Mutating a minibinder against bleomycin resistance protein

The target was a bacterial bleomycin resistance protein: MAEWFARPVLHVTDVAASLRFYVDRLGFTNPWRHEVDGKPLVAQVDRQGCVLILSSQWPEKVGKGLMFISLDVDPDTREAQVEALDALRAEIEASGVSVKDGSWGYRLLVVDDPDGNQLYFNYPNEPA

The starting minibinder was: GFEEAAALYERAVREDMSRAELEDVRRQLHDLLTELFRNLKSGEALSEYEYLMVLFMISDVQEMIERQ

Predicted starting complex, target first:
Amino acid sequence: MAEWFARPVLHVTDVAASLRFYVDRLGFTNPWRHEVDGKPLVAQVDRQGCVLILSSQWPEKVGKGLMFISLDVDPDTREAQVEALDALRAEIEASGVSVKDGSWGYRLLVVDDPDGNQLYFNYPNEPA
Amino acid sequence: GFEEAAALYERAVREDMSRAELEDVRRQLHDLLTELFRNLKSGEALSEYEYLMVLFMISDVQEMIERQ
């Protein structure tokens, strides 16, 4: 049976600047980027199974991204997921990034990237 | 163009390519992505579709390399 995957595209004004944000501040890695005349125009960033594409080709779409990123932990218990969210918040705040609290029937951490794309880190209500 | 990228990608999916072969596919896909970028026509669904598809082919090939 085939599994489905998503690779969201987040639209940004400056891929190099966004790479510094996602890699240096949010702890992502950058497995590849596409450059034209020495300027990165597209990049992939990965963290813990989350794959995001950063693209500057569509200025009219900049900053309109919104997505939930659900943490998957072992053991898959509510306590372990809450602890993982607490640790993630502390890590991101220590890097100097503002983290807002939200709620969607469960705990939610909201992070805005420099262009206004929103990352909603969450713990699922029914993890297994 | 896009047809060339699609053929290259389909070979990478179907064949047991070595790491070196996959790295060459990735390089060629990057060259094709540059070509598509330079001809990209904003607001034209086919042009944007082709660019995005090659972009995701690169992402897939990168993952294949990392599994080696």

Nothing was measured experimentally; all structures and effects on binding were computational predictions.

Given E48H+E63R+E66I, the model expected weaker binding, so the starting design remained the parent sequence, the best so far and the basis for the next mutant. Binder Glu48 had hydrogen-bonded to target Trp58, Glu63 had formed a salt bridge with target Arg7, and Glu66 had only grazed target Pro31. The mutant could not be placed reliably, but Arg63 may have turned attraction to Arg7 into repulsion.

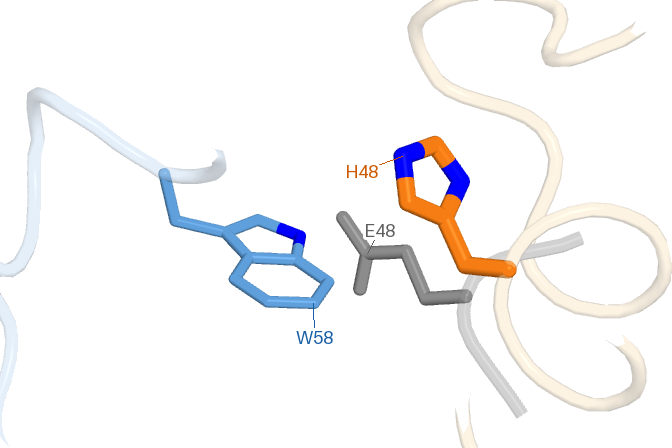
E48H beside target Trp58, with the old side chain gray, the new one orange and the target blue. In every panel, a dashed line is a polar contact in that particular model; the text follows the consensus of the predictions, so the two can differ.

E48Y+L55F, compared with the parent sequence, produced looser predicted binding and was dropped. Binder Glu48 had touched target Trp58, while Leu55 had rested against target Trp32, Val42 and Ile53. With no trustworthy model of the complex, neither mutation could be singled out.

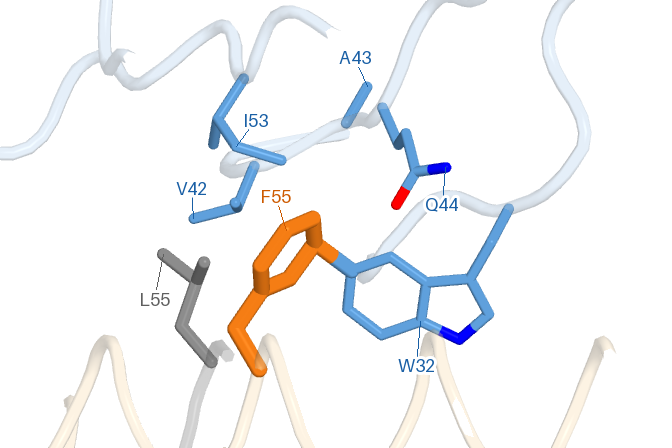
L55F among target Trp32, Val42 and Ile53.

In this binder, Y51F+F56E boosted predicted binding and became the parent sequence. Phe51 kept the tyrosine's contacts with target Val42, Gln57 and Trp58. Glu56 gave up packing against target Val9 but formed a salt bridge with Arg7, while binder Ser59 moved a hydrogen bond from target Arg7 to Trp32. The new charge pair plausibly helped, although the mutations were not tested separately.

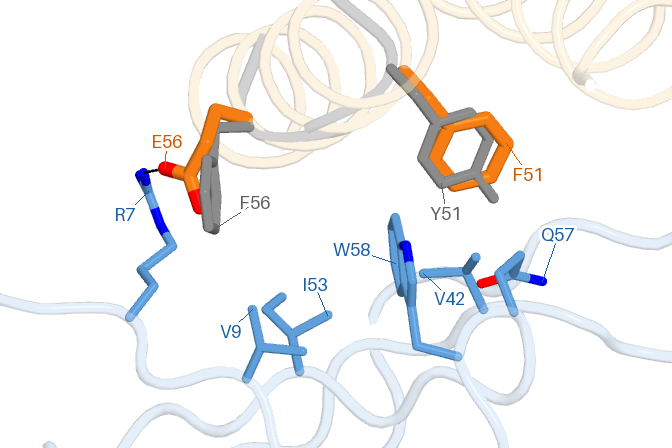
Y51F+F56E with target Arg7, Val9, Val42, Gln57 and Trp58.

T34D greatly weakened predicted affinity for the target and was discarded. Binder Thr34 had hydrogen-bonded to target His34. The mutant had no dependable bound structure, which left the size of the loss unexplained.

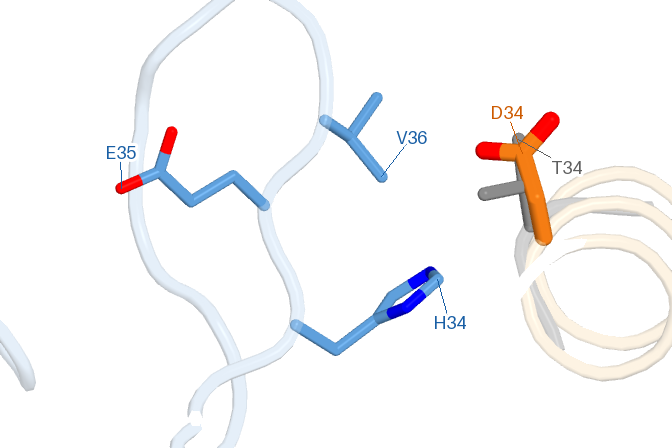
T34D near target His34, Glu35 and Val36.

E48D+I58D+E66K appeared highly detrimental to modelled binding and was not kept. Binder Glu48, Ile58 and Glu66 had lain by target Trp58, Trp32 and Pro31, respectively. No credible complex emerged, but replacing hydrophobic isoleucine with a carboxylate beside a tryptophan ring was a likely cost, since charged groups resist losing their water.

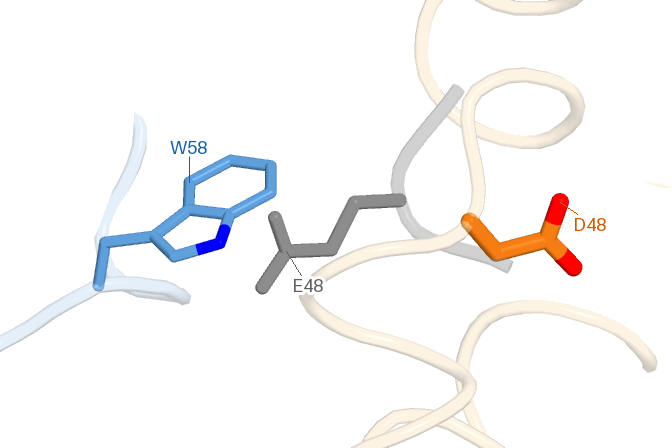
E48D by target Trp58, with the mutant superimposed on the parent's pose.

Given E48R+E56D+Q62H, the model expected diminished binding, and the parent sequence stood. Binder Arg48 still lay against target Trp58, exchanging the hydrogen bond to it for a salt bridge with target Glu60. Asp56 kept the bridge to target Arg7 but no longer packed against it, and His62 preserved the contacts with target Pro31 and Trp32. The added charge pair apparently did not repay the losses.

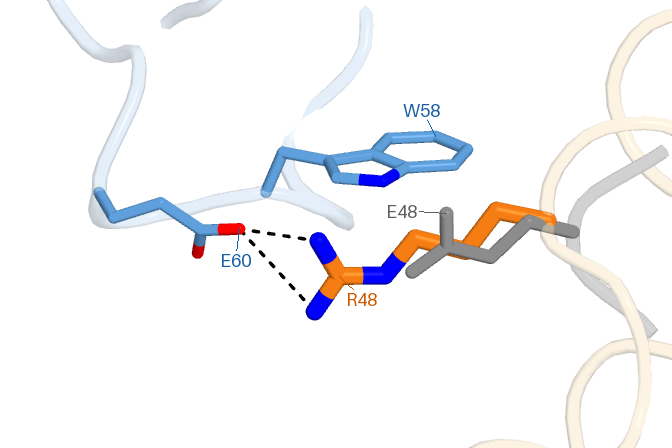
E48R with target Trp58 and Glu60.

S42T in the binder produced tighter predicted binding than the parent sequence and was carried forward. Ser42, in a loop, had made no lasting contact, whereas Thr42 packed against target Trp58. Threonine adds a methyl group while keeping the hydroxyl, which probably gave the loop a small nonpolar surface to set against the indole ring.

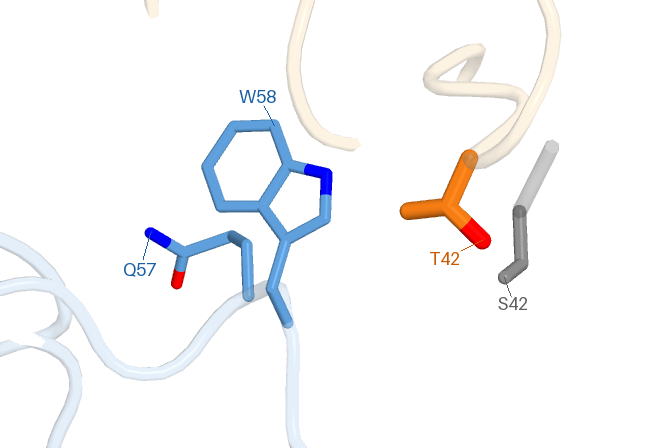
S42T beside target Gln57 and Trp58.

In this binder, T34D+L36A+L55F boosted predicted binding, and all three mutations were retained. Leu55 had by now touched only target Val42, whereas the larger Phe55 also reached Trp32 and Trp58. Asp34 kept a backbone hydrogen bond to target His34 and packed against it, and Ala36, like the leucine, made no stable contact. Binder Phe37 and Arg38 gained packing, although some contacts were lost, including the hydrogen bond from binder Glu48 to target Trp58. T34D had fared badly alone and L55F had lost alongside E48Y, so their effects seemed to depend on the surrounding sequence.

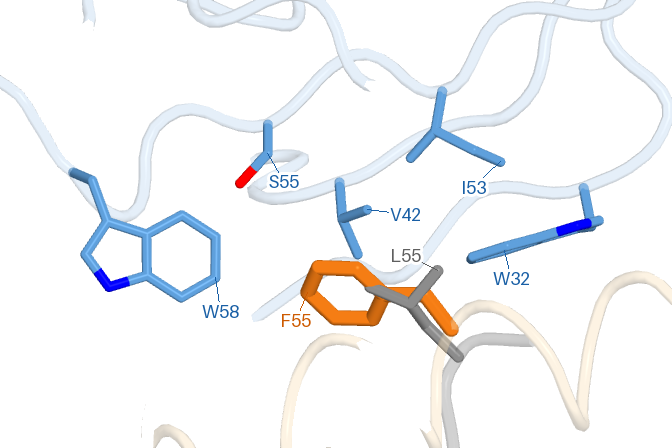
L55F among target Trp32, Val42, Ile53 and Trp58.

F37I+E56F+D60P sharply weakened predicted affinity and was rejected. Binder Phe37 had spanned target His34, Val36, Leu41, Val42 and Gln57, while Glu56 and Asp60 had both paired with target Arg7. The mutant's placement was uncertain, but it lacked that ring and both charges, and proline may also have distorted the binder's third helix.

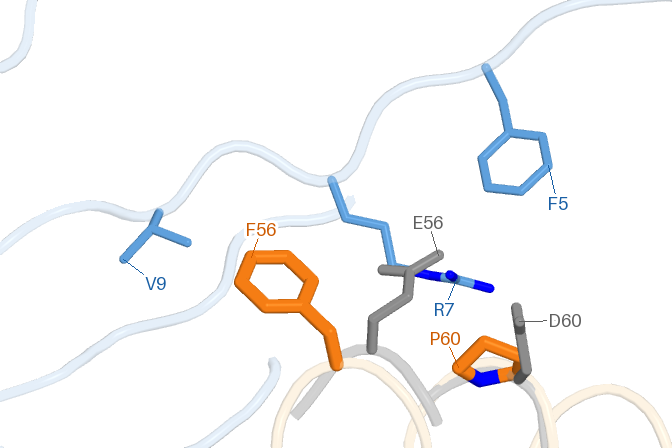
E56F+D60P near target Phe5, Arg7 and Val9, overlaid on the parent's pose.

H30E+E56Y appeared strongly detrimental to computed binding and was dropped. Binder His30 had packed against target Trp32 and His34 and hydrogen-bonded to the latter; Glu30 merely brushed His34. Tyr56 touched target Arg7 but could not form a salt bridge. These losses probably outweighed a new hydrogen bond from binder Asp34 to target His34.

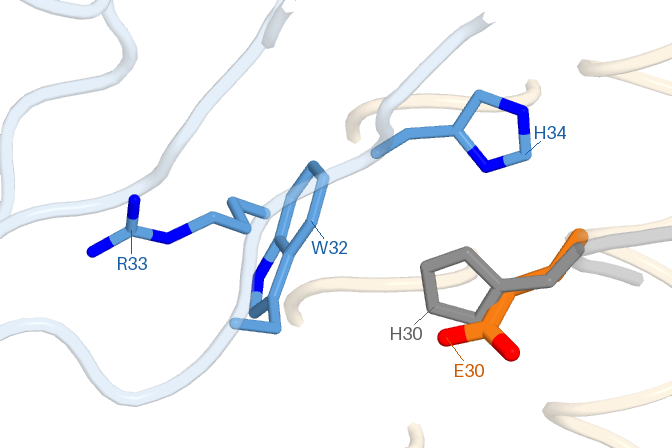
H30E with target Trp32, Arg33 and His34.

Given E48R+I58A+Q62Y, the model expected much poorer binding, so the parent sequence was unchanged. Binder Glu48 had by this stage paired with target Lys61, and Ile58 and Gln62 had both leaned on target Trp32. Charge reversal and the small alanine could each have hurt, but there was no reliable structure to check.

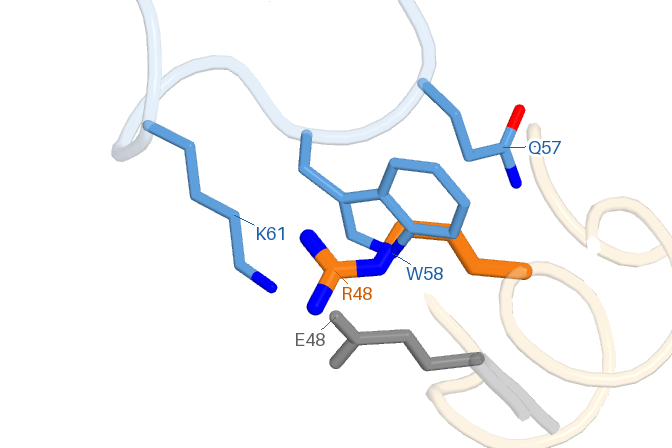
E48R near target Gln57, Trp58 and Lys61, laid over the parent's pose.

H30W+D34H+F37N produced far looser predicted binding than the parent sequence and was set aside. All three original residues, on the binder's second helix, had contacted target His34. No convincing complex was found, though small, polar asparagine seemed a poor substitute for phenylalanine against target Val36, Leu41 and Val42.

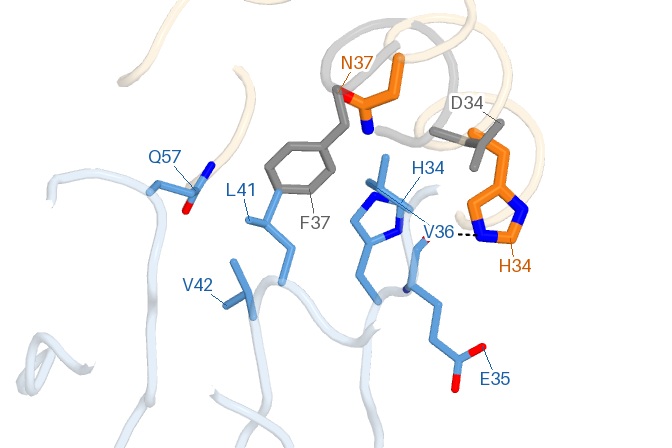
D34H+F37N with target His34, Val36, Leu41 and Val42.

In this binder, R38W greatly reduced predicted binding and was not retained. Arg38 had lain along target Val36 and formed a salt bridge with target Asp37, while Trp38 made no persistent contact. Packing also loosened elsewhere, including between binder Phe55 and target Trp32. This single mutation suggested that the site suited a flexible chain ending in a positive charge better than a bulky ring.

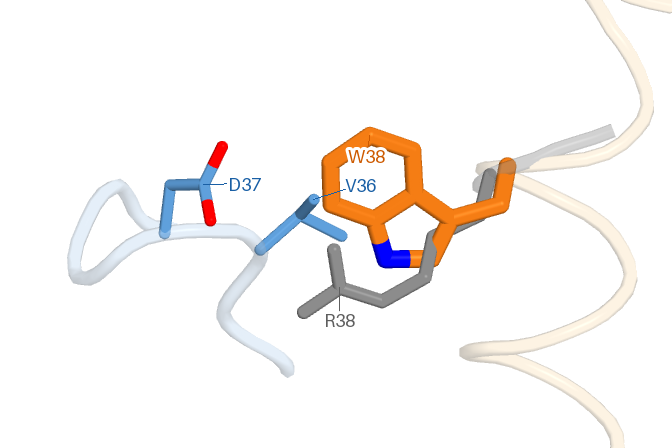
R38W beside target Val36 and Asp37.

L33K+F55Y+S59E severely weakened predicted affinity and was discarded. Binder Leu33 had touched target His34, Phe55 had occupied the patch around target Val42, and Ser59 had hydrogen-bonded to target Trp32 and Gln44. Added charge and bulk may have fitted these sites poorly, although the mutant could not be positioned with confidence.

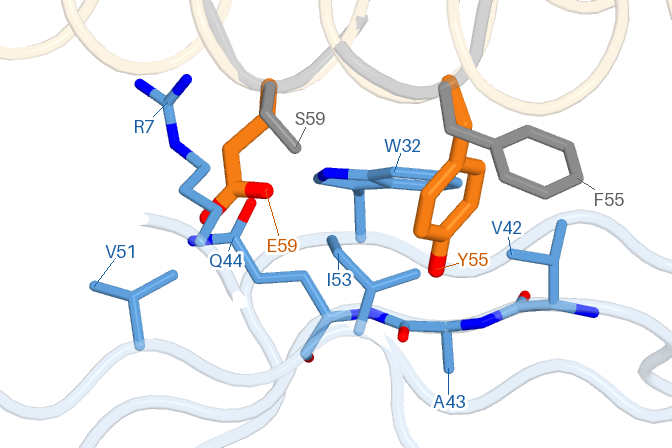
F55Y+S59E near target Arg7, Trp32, Val42 and Gln44, superimposed on the parent's pose.

K41E+V54I appeared beneficial to modelled binding and became the parent sequence. Neither binder position, 41 in the loop or 54 in the third helix, held a steady contact with the target before or after. The contacts therefore did not explain the gain.

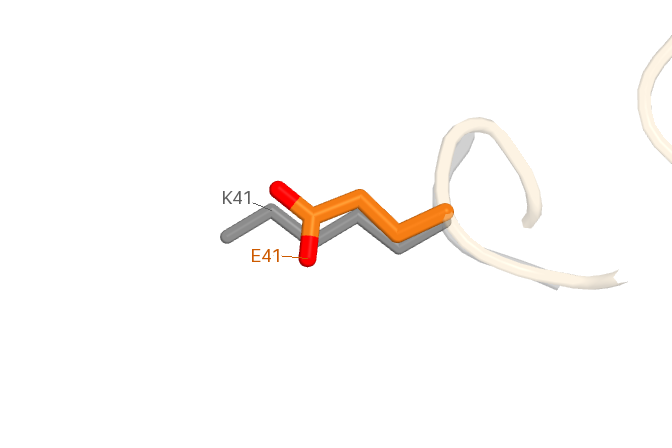
K41E, with no target residue near enough to draw.

Given F37L+E56R, the model expected diminished binding, and the pair was dropped. Binder Leu37 still reached target Val36 and Leu41 but lost His34, Val42 and Gln57. Arg56 put a positive charge near target Arg7, where glutamate had formed a salt bridge. Both reduced packing and repulsion plausibly contributed.

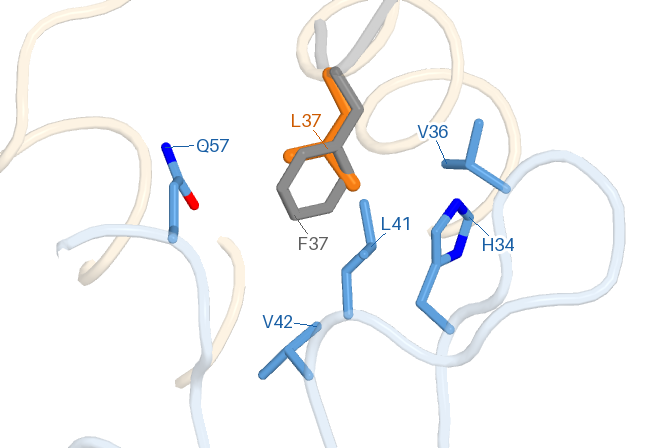
F37L among target His34, Val36, Leu41, Val42 and Gln57.

F55N+I58F produced much looser predicted binding than the parent sequence and was rejected. Binder Phe55 and Ile58 had both covered target Trp32, with Phe55 extending to Val42 and Trp58. The bound arrangement was unresolved; asparagine may have covered this nonpolar surface poorly, or Phe58 may have crowded it.

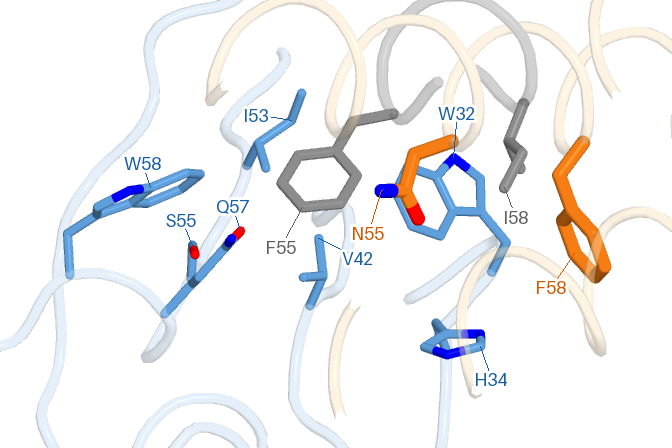
F55N+I58F with target Trp32, Val42 and Trp58.

In this binder, F51Y+F55L+E66Q greatly reduced predicted binding and was not kept. Tyr51 retained the contacts with target Gln57 and Trp58, and Gln66 lost only a glancing touch on target Pro31. Leu55 held target Trp32 and Val42 but fell short of Trp58, and binder Asp34 stopped packing against target His34. Losing the ring at position 55 was a plausible cause, though not an isolated one.

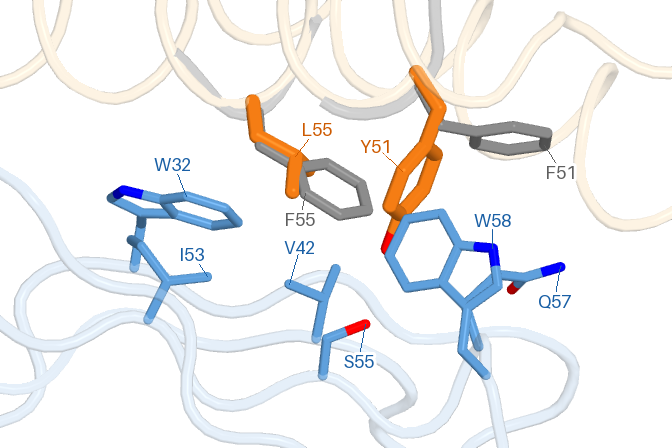
F51Y+F55L near target Trp32, Val42, Gln57 and Trp58.

D34M substantially weakened predicted affinity, leaving the parent sequence in place. Binder Asp34 had packed against target His34 and made a backbone hydrogen bond to it. The mutant gave no reliable complex, but a long nonpolar chain may have been ill suited where short, polar threonine and aspartate had each served.

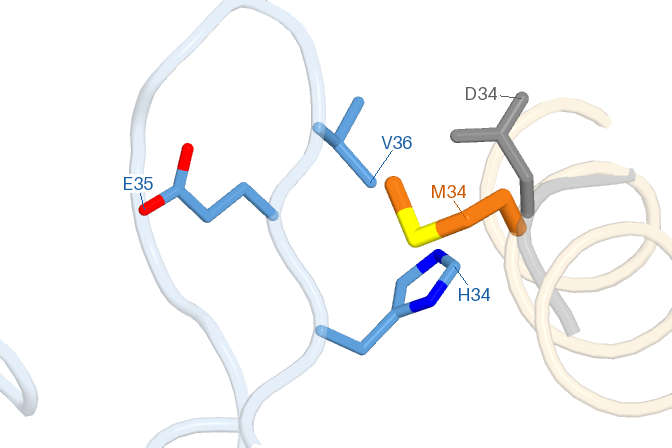
D34M by target His34, Glu35 and Val36, overlaid on the parent's pose.

The best design overall carried T34D+L36A+K41E+S42T+Y51F+V54I+L55F+F56E and was predicted to bind far better than the start, with a confidently modelled interface: GFEEAAALYERAVREDMSRAELEDVRRQLHDLLDEAFRNLETGEALSEYEFLMIFEMISDVQEMIERQ

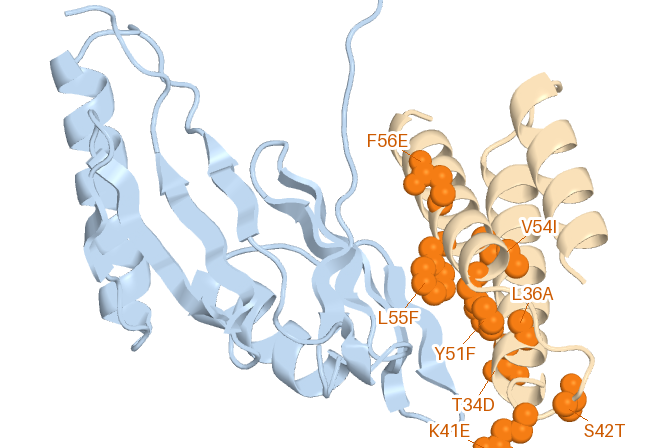
The final complex, with the target pale blue, the binder pale orange and the mutated side chains as orange spheres.

For this target, the predictions favored a hydrophobic center: binder Phe37 against target Val36, Leu41 and Val42, and binder Phe55 across target Trp32, Val42 and Trp58. Nonpolar Phe51, Leu52 and Ile58 of the binder covered more of those tryptophans, and threonine was preferred to serine at loop position 42.

Around that center they favored complementary charges, with acidic binder residues at 56, 60 and 63 facing target Arg7, binder Arg38 facing target Asp37, and binder Glu48 facing target Lys61. Binder His30 and a short polar residue at 34, whose best identity depended on context, engaged target His34, while small Ser59 hydrogen-bonded to target Trp32 and Gln44. Although many mutations were tested only in combination, the predictions argued against smaller or polar replacements at binder positions 37, 55 and 58, positive charge near target Arg7, tryptophan in place of binder Arg38, and proline in the third helix.